The target is an FAD-binding PCMH-type domain-containing protein from Pseudomonadota, possibly a single domain of it.

Target sequence: MGDLQVRNRGTIGGSVANNDPAADYPAASLALGATINTDQRSISADDFFTGLFETALGEGEIVTSVSFPTPDKAAYVKFPNPATRYALVGVFVASGSDGVRVAVTGAGQNGVFRAEALESTLNGNFSANALDGVSVSPDGLATDIHAAADYRAHLIGVMAKRAVDACS

Starting nanobody, numbered sequentially along the chain: QVQLQESGGGLVQAGGSLRLSCAASGSILRIDLMGWYRQAPGKQRELVAHSFFDGYTNYADSVKGRFTISRDNAKNTVYLQMNSLKPEDTAVYYCNAYIELPGGIFVLYWGQGTQVTVSS

Predicted starting complex, target first:
């Protein structure tokens, strides 16, 4: 088994359990295709994050560990929010035998999400140049005092290109 | 540009010991998460050990008590001390690491691998 298993240790477990929209670990979990293990069951990352500050956890259920598959290539790039210690936009790109996954944190109205259009493009050609001209939709992205949704959409594209370049 | 290079592999008799090294070179801020993996001919790559920056370590059941992972952050180097080696430990050993680069970028790097052969 090639998976990295991380026992719940303070900030990591808390960040994953709360689906914090600005935290780095939900993006890592989703991009790497993690399995979230609880005291009751195992839940795929794809099914775990159900909304802003919401997860698939039931009442009293706690995360005990997270198992992370190890990809062939991976990178995480974030654009910092100068008003907070969290990313305004963070993009985690992972490429492995099961294809490309791209997770975005800091930008979604409903928390961390997979950027399917970017995944489709990169599965065809894993290069930053392949993302030239790909338009990231602002639909479902946050607008607040820090940035508008269209700016966040722009940043997702920029950060995705940087992540692909960094791990290519 | 960052590179990981393993060293310390070789031929050893069963019951012997080897110490593998994995050195990171290039412009890096720190090594964050790192691990050792191995792949025997015809088998899938498997995790051997991993280490977090905060000192947490984990080992595959097949190597617990025999192998020890350690790191020297000043040298950007990670080690795998392998004791009581068995023929079943024969494999190519790879290190990997998530490395923080200037500019807040975190990237996964893989080494090229080093052969360990344990004779009976």
């Amino acid at each position: 088994m090639g998976d990295l298993q991380v026992r719940n240790r303070g900030t990591i477990g808390g960040s994953v359990a709360n689906n914090d929209p600005a935290a780095d670990y939900p993006a890592a979990s989703l991009a790497l295709g993690a399995t979230i293990n609880t005291d009751q069951r195992s839940i795929s990352a794809d099914d775990f994050f159900t909304g802003l500050f919401e997860t698939a956890l039931g009442e009293g259920e706690i995360v005990t560990s997270v198992s992370f598959p190890t990809p062939d290539k991976a990178a995480y790039v974030k654009f910092p929010n100068p008003a907070t210690r969290y990313a305004l936009v963070g993009v985690f790109v992972a490429s492995g035998s099961d294809g490309v996954r791209v997770a975005v944190t800091g930008a979604g109205q409903n928390g961390v999400f997979r950027a399917e259009a970017l995944e489709s493009t990169l599965n065809g050609n894993f290069s930053a140049n392949a993302l030239d001209g790909v338009s990231v939709s602002p639909d479902g992205l946050a607008t607040d005092i820090h940035a508008a949704a269209d700016y966040r959409a722009h940043l997702i594209g920029v950060m995705a290109k940087r992540a692909v370049d960094a791990c290519s | 540009q960052v590179q990981l290079q393993e060293s310390g592999g070789g031929l050893v008799q069963a019951g012997g010991s080897l110490r593998l090294s994995c050195a990171a070179s290039g412009s890096i801020l720190r090594i964050d998460l790192m691990g050792w993996y191995r792949q025997a001919p015809g088998k899938q790559r498997e995790l051997v050990a991993h280490s977090f920056f905060d000192g947490y370590t984990n080992y595959a059941d097949s190597v617990k008590g025999r192998f020890t992972i350690s790191r020297d952050n000043a040298k950007n180097t990670v080690y795998l001390q392998m004791n009581s080696l068995k023929p079943e430990d024969t494999a190519v050993y790879y290190c990997n690491a998530y490395i923080e680069l200037p500019g807040g970028i975190f990237v996964l790097y893989w080494g090229q691998g080093t052969q360990v052969t344990v004779s009976s």

All structures and binding changes here are computed from modelled interfaces, not measured.

## Round 1: L108V

L108V, in the binder's CDR3, is computed to be unfavorable. Leucine rests against target P71 and A74 and forms a backbone hydrogen bond with A74. With valine, the binder adopts another pose and this residue meets target P80 instead. The shorter side chain probably cannot fill the original site, so the starting design remains the current lead.

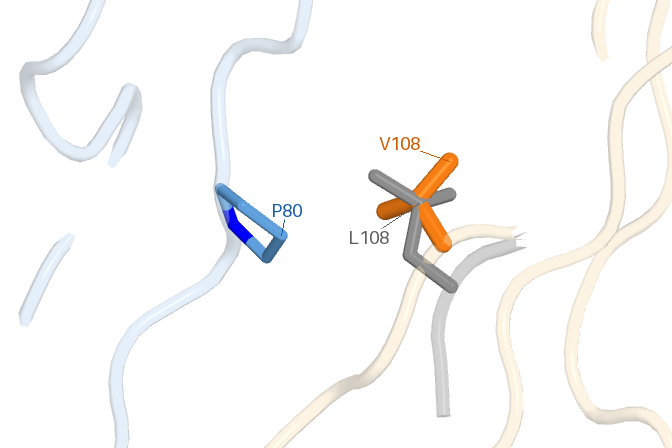
L108V near target P80, with the old binder laid onto the new pose; the old side chain is gray, the new one orange and the target blue. Throughout, dashed lines are the polar contacts of just the one model drawn; some don't hold up in repeat predictions, and the text doesn't count them.

## Round 2: N96T+F106E

The CDR3 pair N96T+F106E is computed to be neutral and is not kept. The binder moves to a different pose, where T96 meets target P82, whereas N96 only grazed T70. Glutamate loses the side-chain contact and backbone hydrogen bond that F106 made with target Y76. Because the pose changes, the tie does not show that the original interface tolerates glutamate.

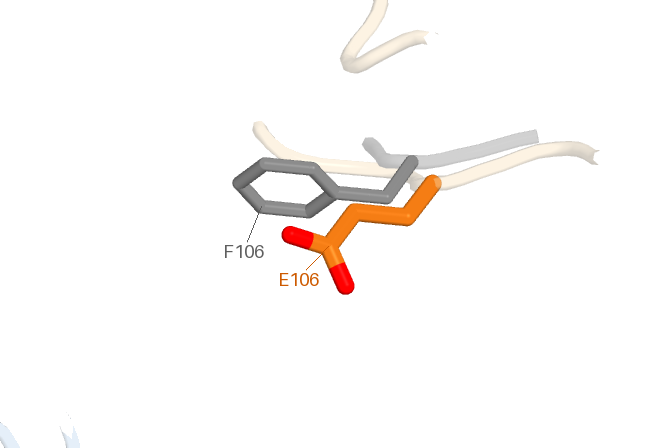
F106E, with the old binder laid onto the new pose and no target residue close enough to draw.

## Round 3: H50D

In CDR2, H50D is computed to be strongly unfavorable. Histidine lies against target L4 and hydrogen-bonds to the backbone of Q5, while the aspartate variant cannot be placed reliably. A short, charged side chain is plausibly a poor cover for the nonpolar L4.

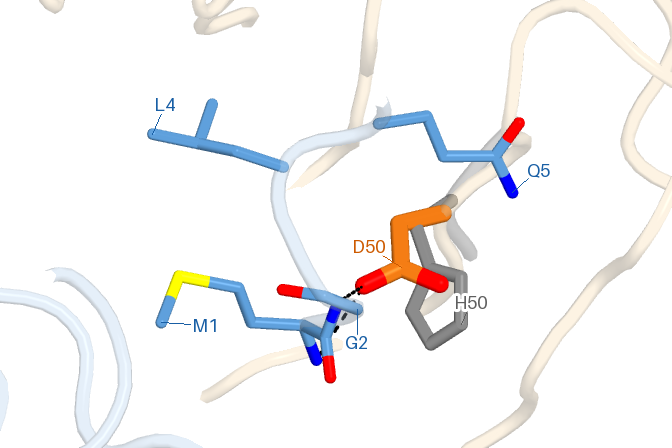
H50D with target M1, G2, L4 and Q5.

## Round 4: F52Y

Adding a hydroxyl to CDR2 through F52Y is computed to be unfavorable. Phenylalanine contacts target V6, but tyrosine contacts R9 instead, and binder Y56 loses its contact with target R7. The polar tip may draw the ring off a nonpolar partner that suits it better.

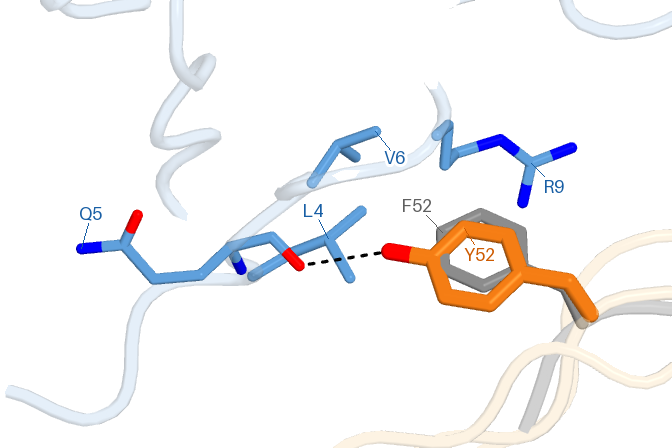
F52Y with target L4, Q5, V6 and R9.

## Round 5: F106M+V107L

F106M+V107L is computed to be strongly unfavorable, and no dependable pose emerges. In the current lead's CDR3, F106 pairs with the target strand at Y76, and V107 sits against helix residues A166 and C167. Both replacements are hydrophobic, so shape may be the problem, though the effect cannot be assigned to either one.

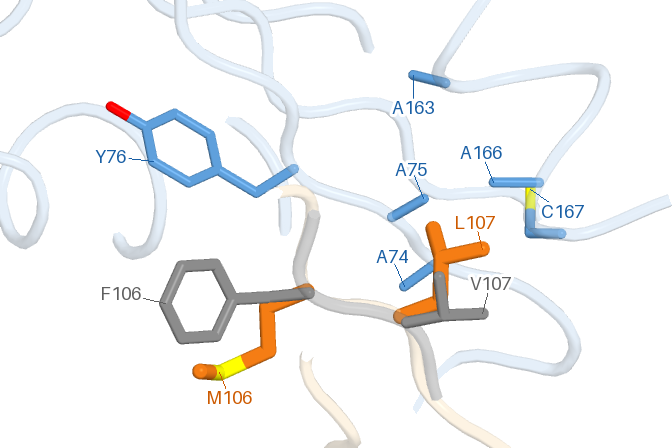
F106M+V107L laid onto the earlier pose, with target A74, A75, Y76, A163, A166 and C167.

## Round 6: L33N+G104K

For L33N+G104K, the computed effect is strongly unfavorable, with the binder's placement uncertain. L33 in CDR1 had contacted target L4, and G104 in CDR3 had brushed target Y76, V77 and K78. Asparagine removes a hydrophobic partner for L4, and lysine may bring like charge near K78. Either could be responsible.

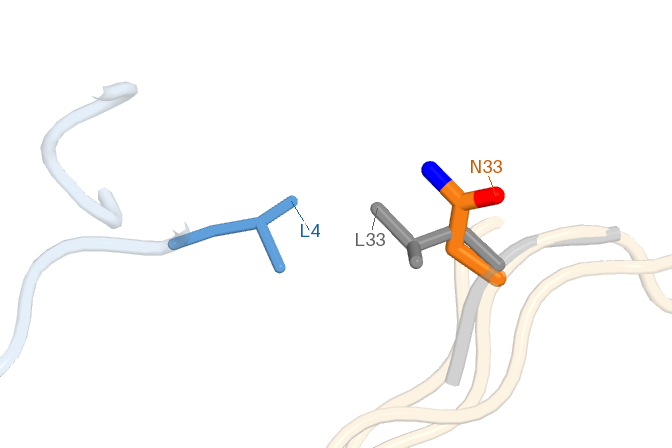
L33N laid onto the earlier pose, with target L4.

## Round 7: H50F+L108A

Combining H50F+L108A is computed to be strongly unfavorable and leaves the pose unresolved. Phenylalanine cannot make the histidine's side-chain hydrogen bond to target Q5, and alanine offers little to cover target P71 and A74. The loss agrees with round 1, but H50F may also contribute.

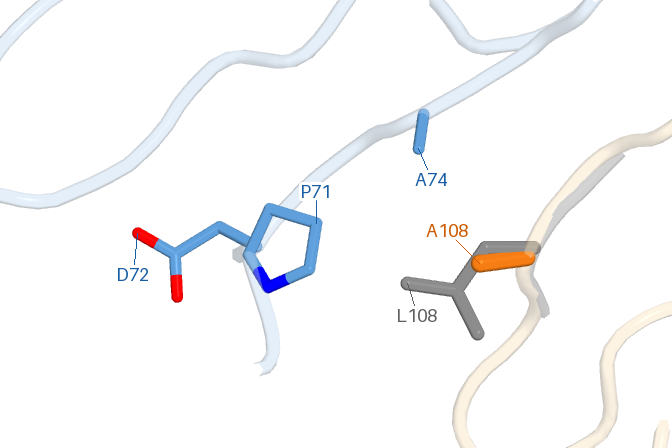
L108A laid onto the earlier pose, with target P71, D72 and A74.

## Round 8: F52I+T57I

Two CDR2 substitutions, F52I+T57I, are computed to be strongly unfavorable, yielding no trustworthy complex. F52 had contacted target V6, while T57 had no persistent partner. Losing the flat ring is the more obvious explanation, although T57I could disturb the loop itself.

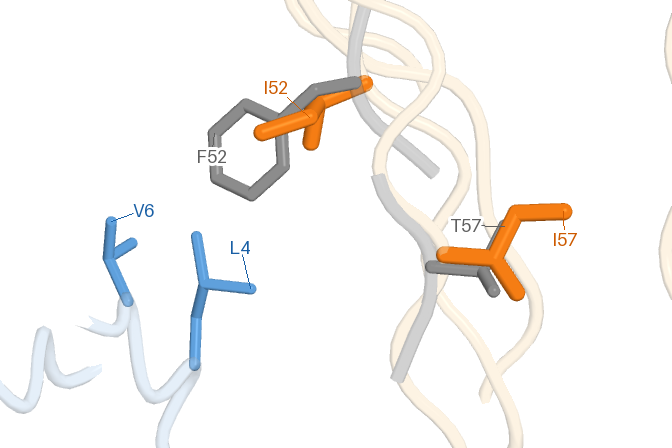
F52I+T57I laid onto the earlier pose, with target L4 and V6.

## Round 9: G104N

G104N is computed to be favorable and becomes the current lead. Where glycine only skimmed target Y76, V77 and K78, asparagine lies against K78 and forms a backbone hydrogen bond with it. This adds to the pairing that binder F106 and L108 make along the same target strand, perhaps because the loop is now less flexible. The gain comes even though binder H50 loses its hydrogen bond to target Q5.

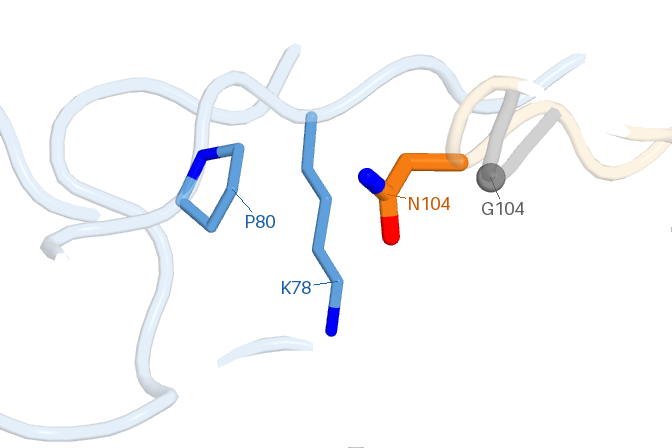
G104N with target K78 and P80.

## Round 10: N96S

The computed effect of N96S is neutral, and the current lead keeps asparagine. A marginal contact with target T70 disappears, while binder N58 gains a hydrogen bond to the backbone of target Q5. Position 96 appears to contribute little directly in this pose.

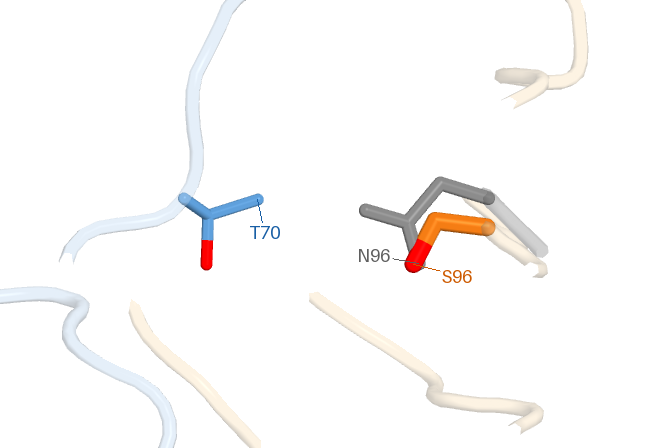
N96S with target T70.

## Round 11: Y98F

Y98F, in CDR3, is computed to be neutral and is not adopted here. Tyrosine makes only glancing contact with target L32, P71 and A74, whereas phenylalanine settles against target F92. The aromatic pairing is chemically reasonable, but brings no clear predicted gain.

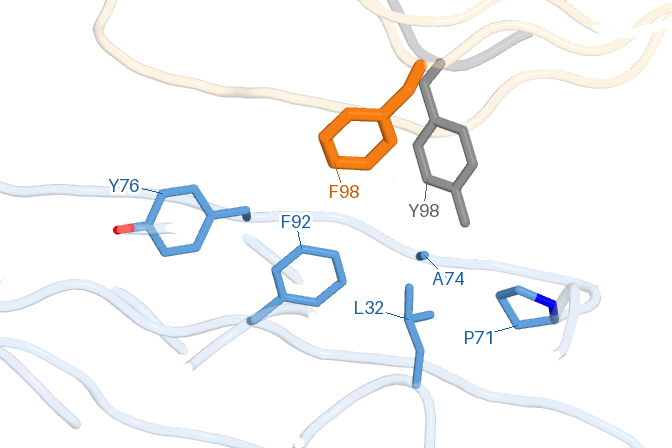
Y98F with target L32, P71, A74, Y76 and F92.

## Round 12: L108G

Removing a side chain with L108G is computed to be strongly unfavorable, and the binder has no well-defined placement. Glycine cannot cover target P71 and A74, and its flexibility may weaken the backbone pairing with A74. Together with rounds 1 and 7, this suggests that the site needs the bulk of leucine.

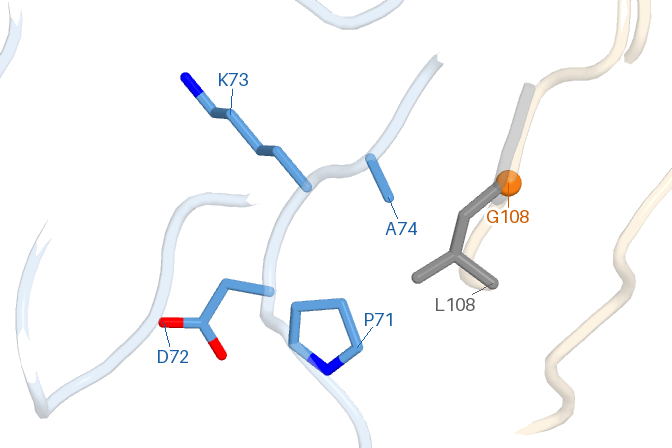
L108G laid onto the earlier pose, with target P71, D72, K73 and A74.

## Round 13: D32F+F106Q

D32F+F106Q is computed to be strongly unfavorable, without a credible pose. D32 in CDR1 had only slight contact with target V16 and N19, whereas F106 lay against target D20 and Y76 and shared a backbone hydrogen bond with Y76. No variant replacing F106 has clearly retained the original pose, which suggests that its ring matters, but each carries a second substitution.

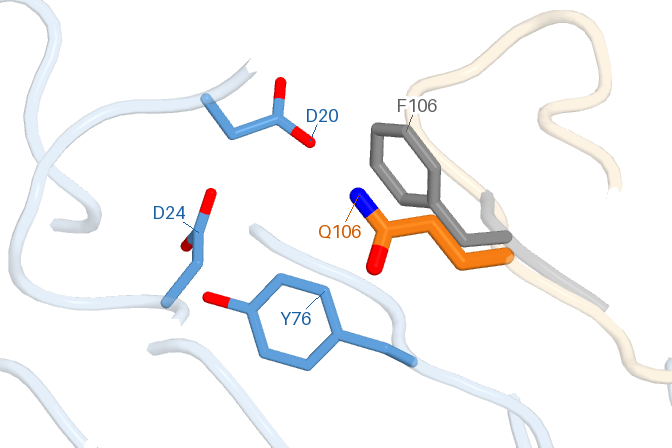
F106Q laid onto the earlier pose, with target D20, D24 and Y76.

## Round 14: V107A

Trimming the side chain with V107A is computed to be neutral, so valine stays. Alanine gives up the helix contacts at target A166 and C167 and meets strand residue A75 instead. Elsewhere, binder Y98 gains contact with target A74, and L47 loses target G2. These small exchanges seem to offset one another.

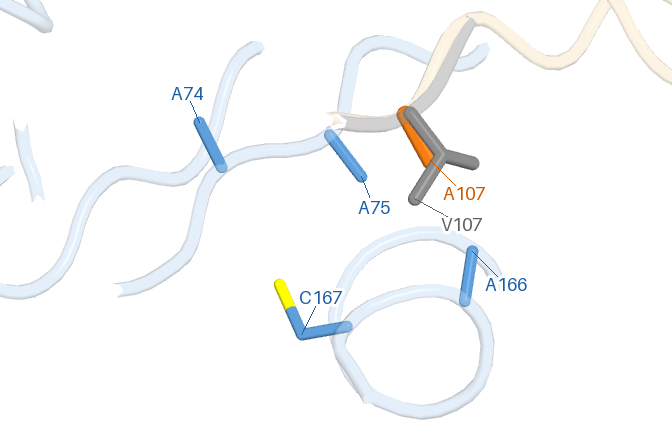
V107A with target A74, A75, A166 and C167.

## Round 15: Y109G

At the end of CDR3, Y109G is computed to be strongly unfavorable. Tyrosine only grazes target A166, yet with glycine the binder shifts pose and this position has no lasting contact. So light a contact does not explain the loss. The tyrosine may instead support the loop between binder L108 and W110, both of which engage the target.

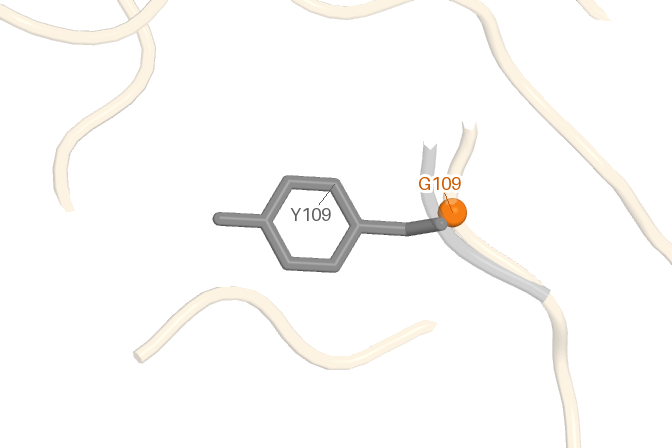
Y109G, with the old binder laid onto the new pose and no target residue close enough to draw.

## Round 16: Y56V

Y56V, in CDR2, is computed to be favorable and joins G104N in the current lead. Tyrosine had lain against target R7 and R9, while valine makes no consistent contact in this model. The contacts do not account for the gain, though a smaller side chain might ease crowding near the two arginines.

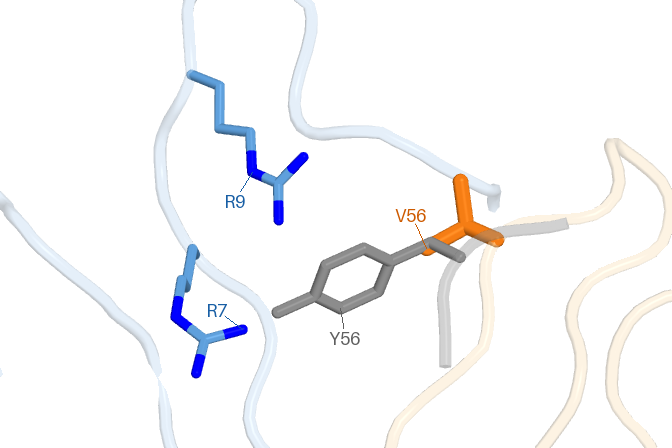
Y56V with target R7 and R9.

## Round 17: D32K+Y98F

Together, D32K+Y98F are computed to be favorable, and both are carried forward. F98 again meets target F92. D32 had lightly touched target N18 and N19, and lysine has no stable partner, so no salt bridge explains the gain. The neutral result of Y98F in round 11 hints at a role for the charge reversal. However, that round lacked Y56V and D32K is never tested alone, so the credit belongs to the pair.

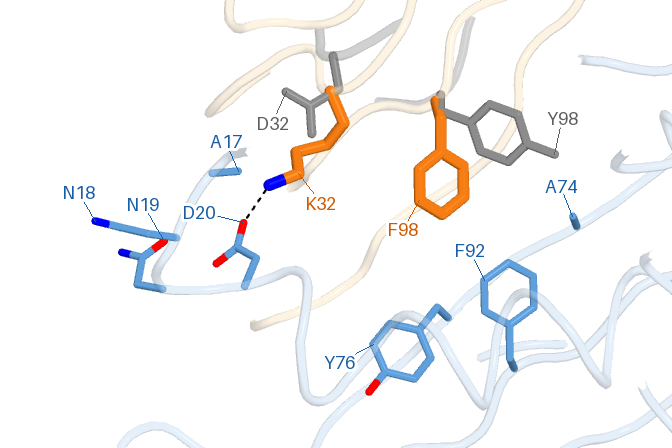
D32K+Y98F with target A17, N18, N19, D20, A74, Y76 and F92.

## Round 18: I105T

The CDR3 substitution I105T is computed to be neutral, and isoleucine is retained. Both side chains contact target V77. Threonine shares isoleucine's branching at the beta carbon, which may be enough to preserve that contact.

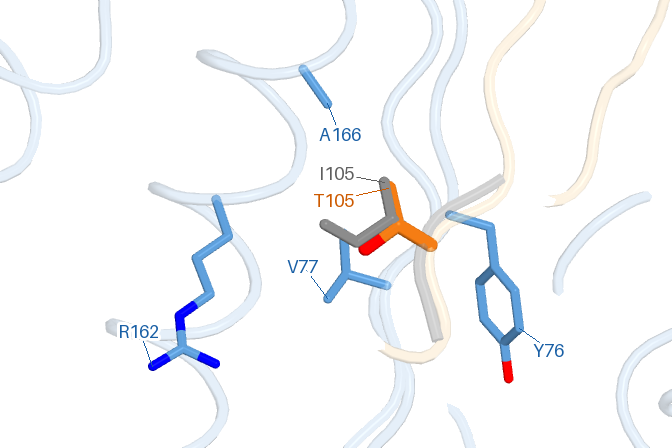
I105T with target Y76, V77, R162 and A166.

## Final design

The best design carries D32K+Y56V+Y98F+G104N. It is computed to be much more favorable than the start, with a confidently modelled interface.

Final sequence: QVQLQESGGGLVQAGGSLRLSCAASGSILRIKLMGWYRQAPGKQRELVAHSFFDGVTNYADSVKGRFTISRDNAKNTVYLQMNSLKPEDTAVYYCNAFIELPGNIFVLYWGQGTQVTVSS

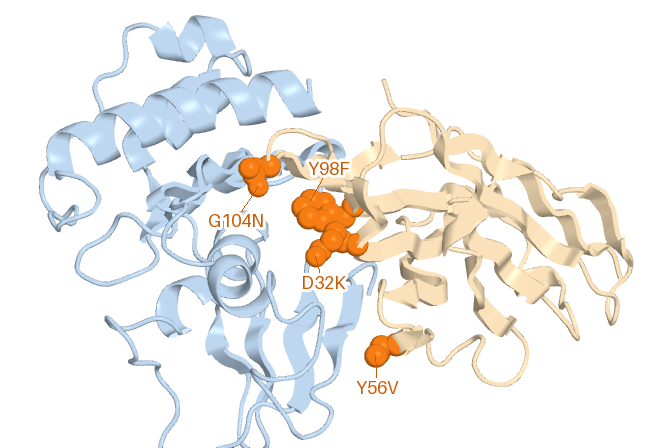
The whole final complex, with the target pale blue, the binder pale orange and side chains that differ from the start as orange spheres.

## What the predictions favor

The predictions favor a CDR3 that runs along the target strand from A74 to K78, with backbone hydrogen bonds from binder N104 to K78, F106 to Y76 and L108 to A74. Asparagine is preferred to glycine at binder position 104, and leucine at 108 covers target P71 and A74. Phenylalanine is the best-supported choice at 106, though only paired substitutions test it. Binder position 105 accepts isoleucine or threonine against target V77, and 107 accepts valine or alanine.

A second patch centers on target L4 and V6. It favors binder H50 and F52, with hydrophobic L33 alongside. Valine is preferred to tyrosine at binder position 56 and reaches target R9 in the final model. Binder K32 and F98 are favored together, with F98 against target F92.

The final model also draws on the binder's framework: Y37 and W110 engage target T70, W110 hydrogen-bonds to the backbone of P71, R45 forms a salt bridge with D72, and L47 contacts D3. In CDR3, the backbone of G103 hydrogen-bonds to target R162. No substitution tests these positions.

The predictions argue against shrinking binder L108, placing aspartate at 50, adding a hydroxyl at 52, or replacing Y109 with glycine, even though that tyrosine has so little contact with the target.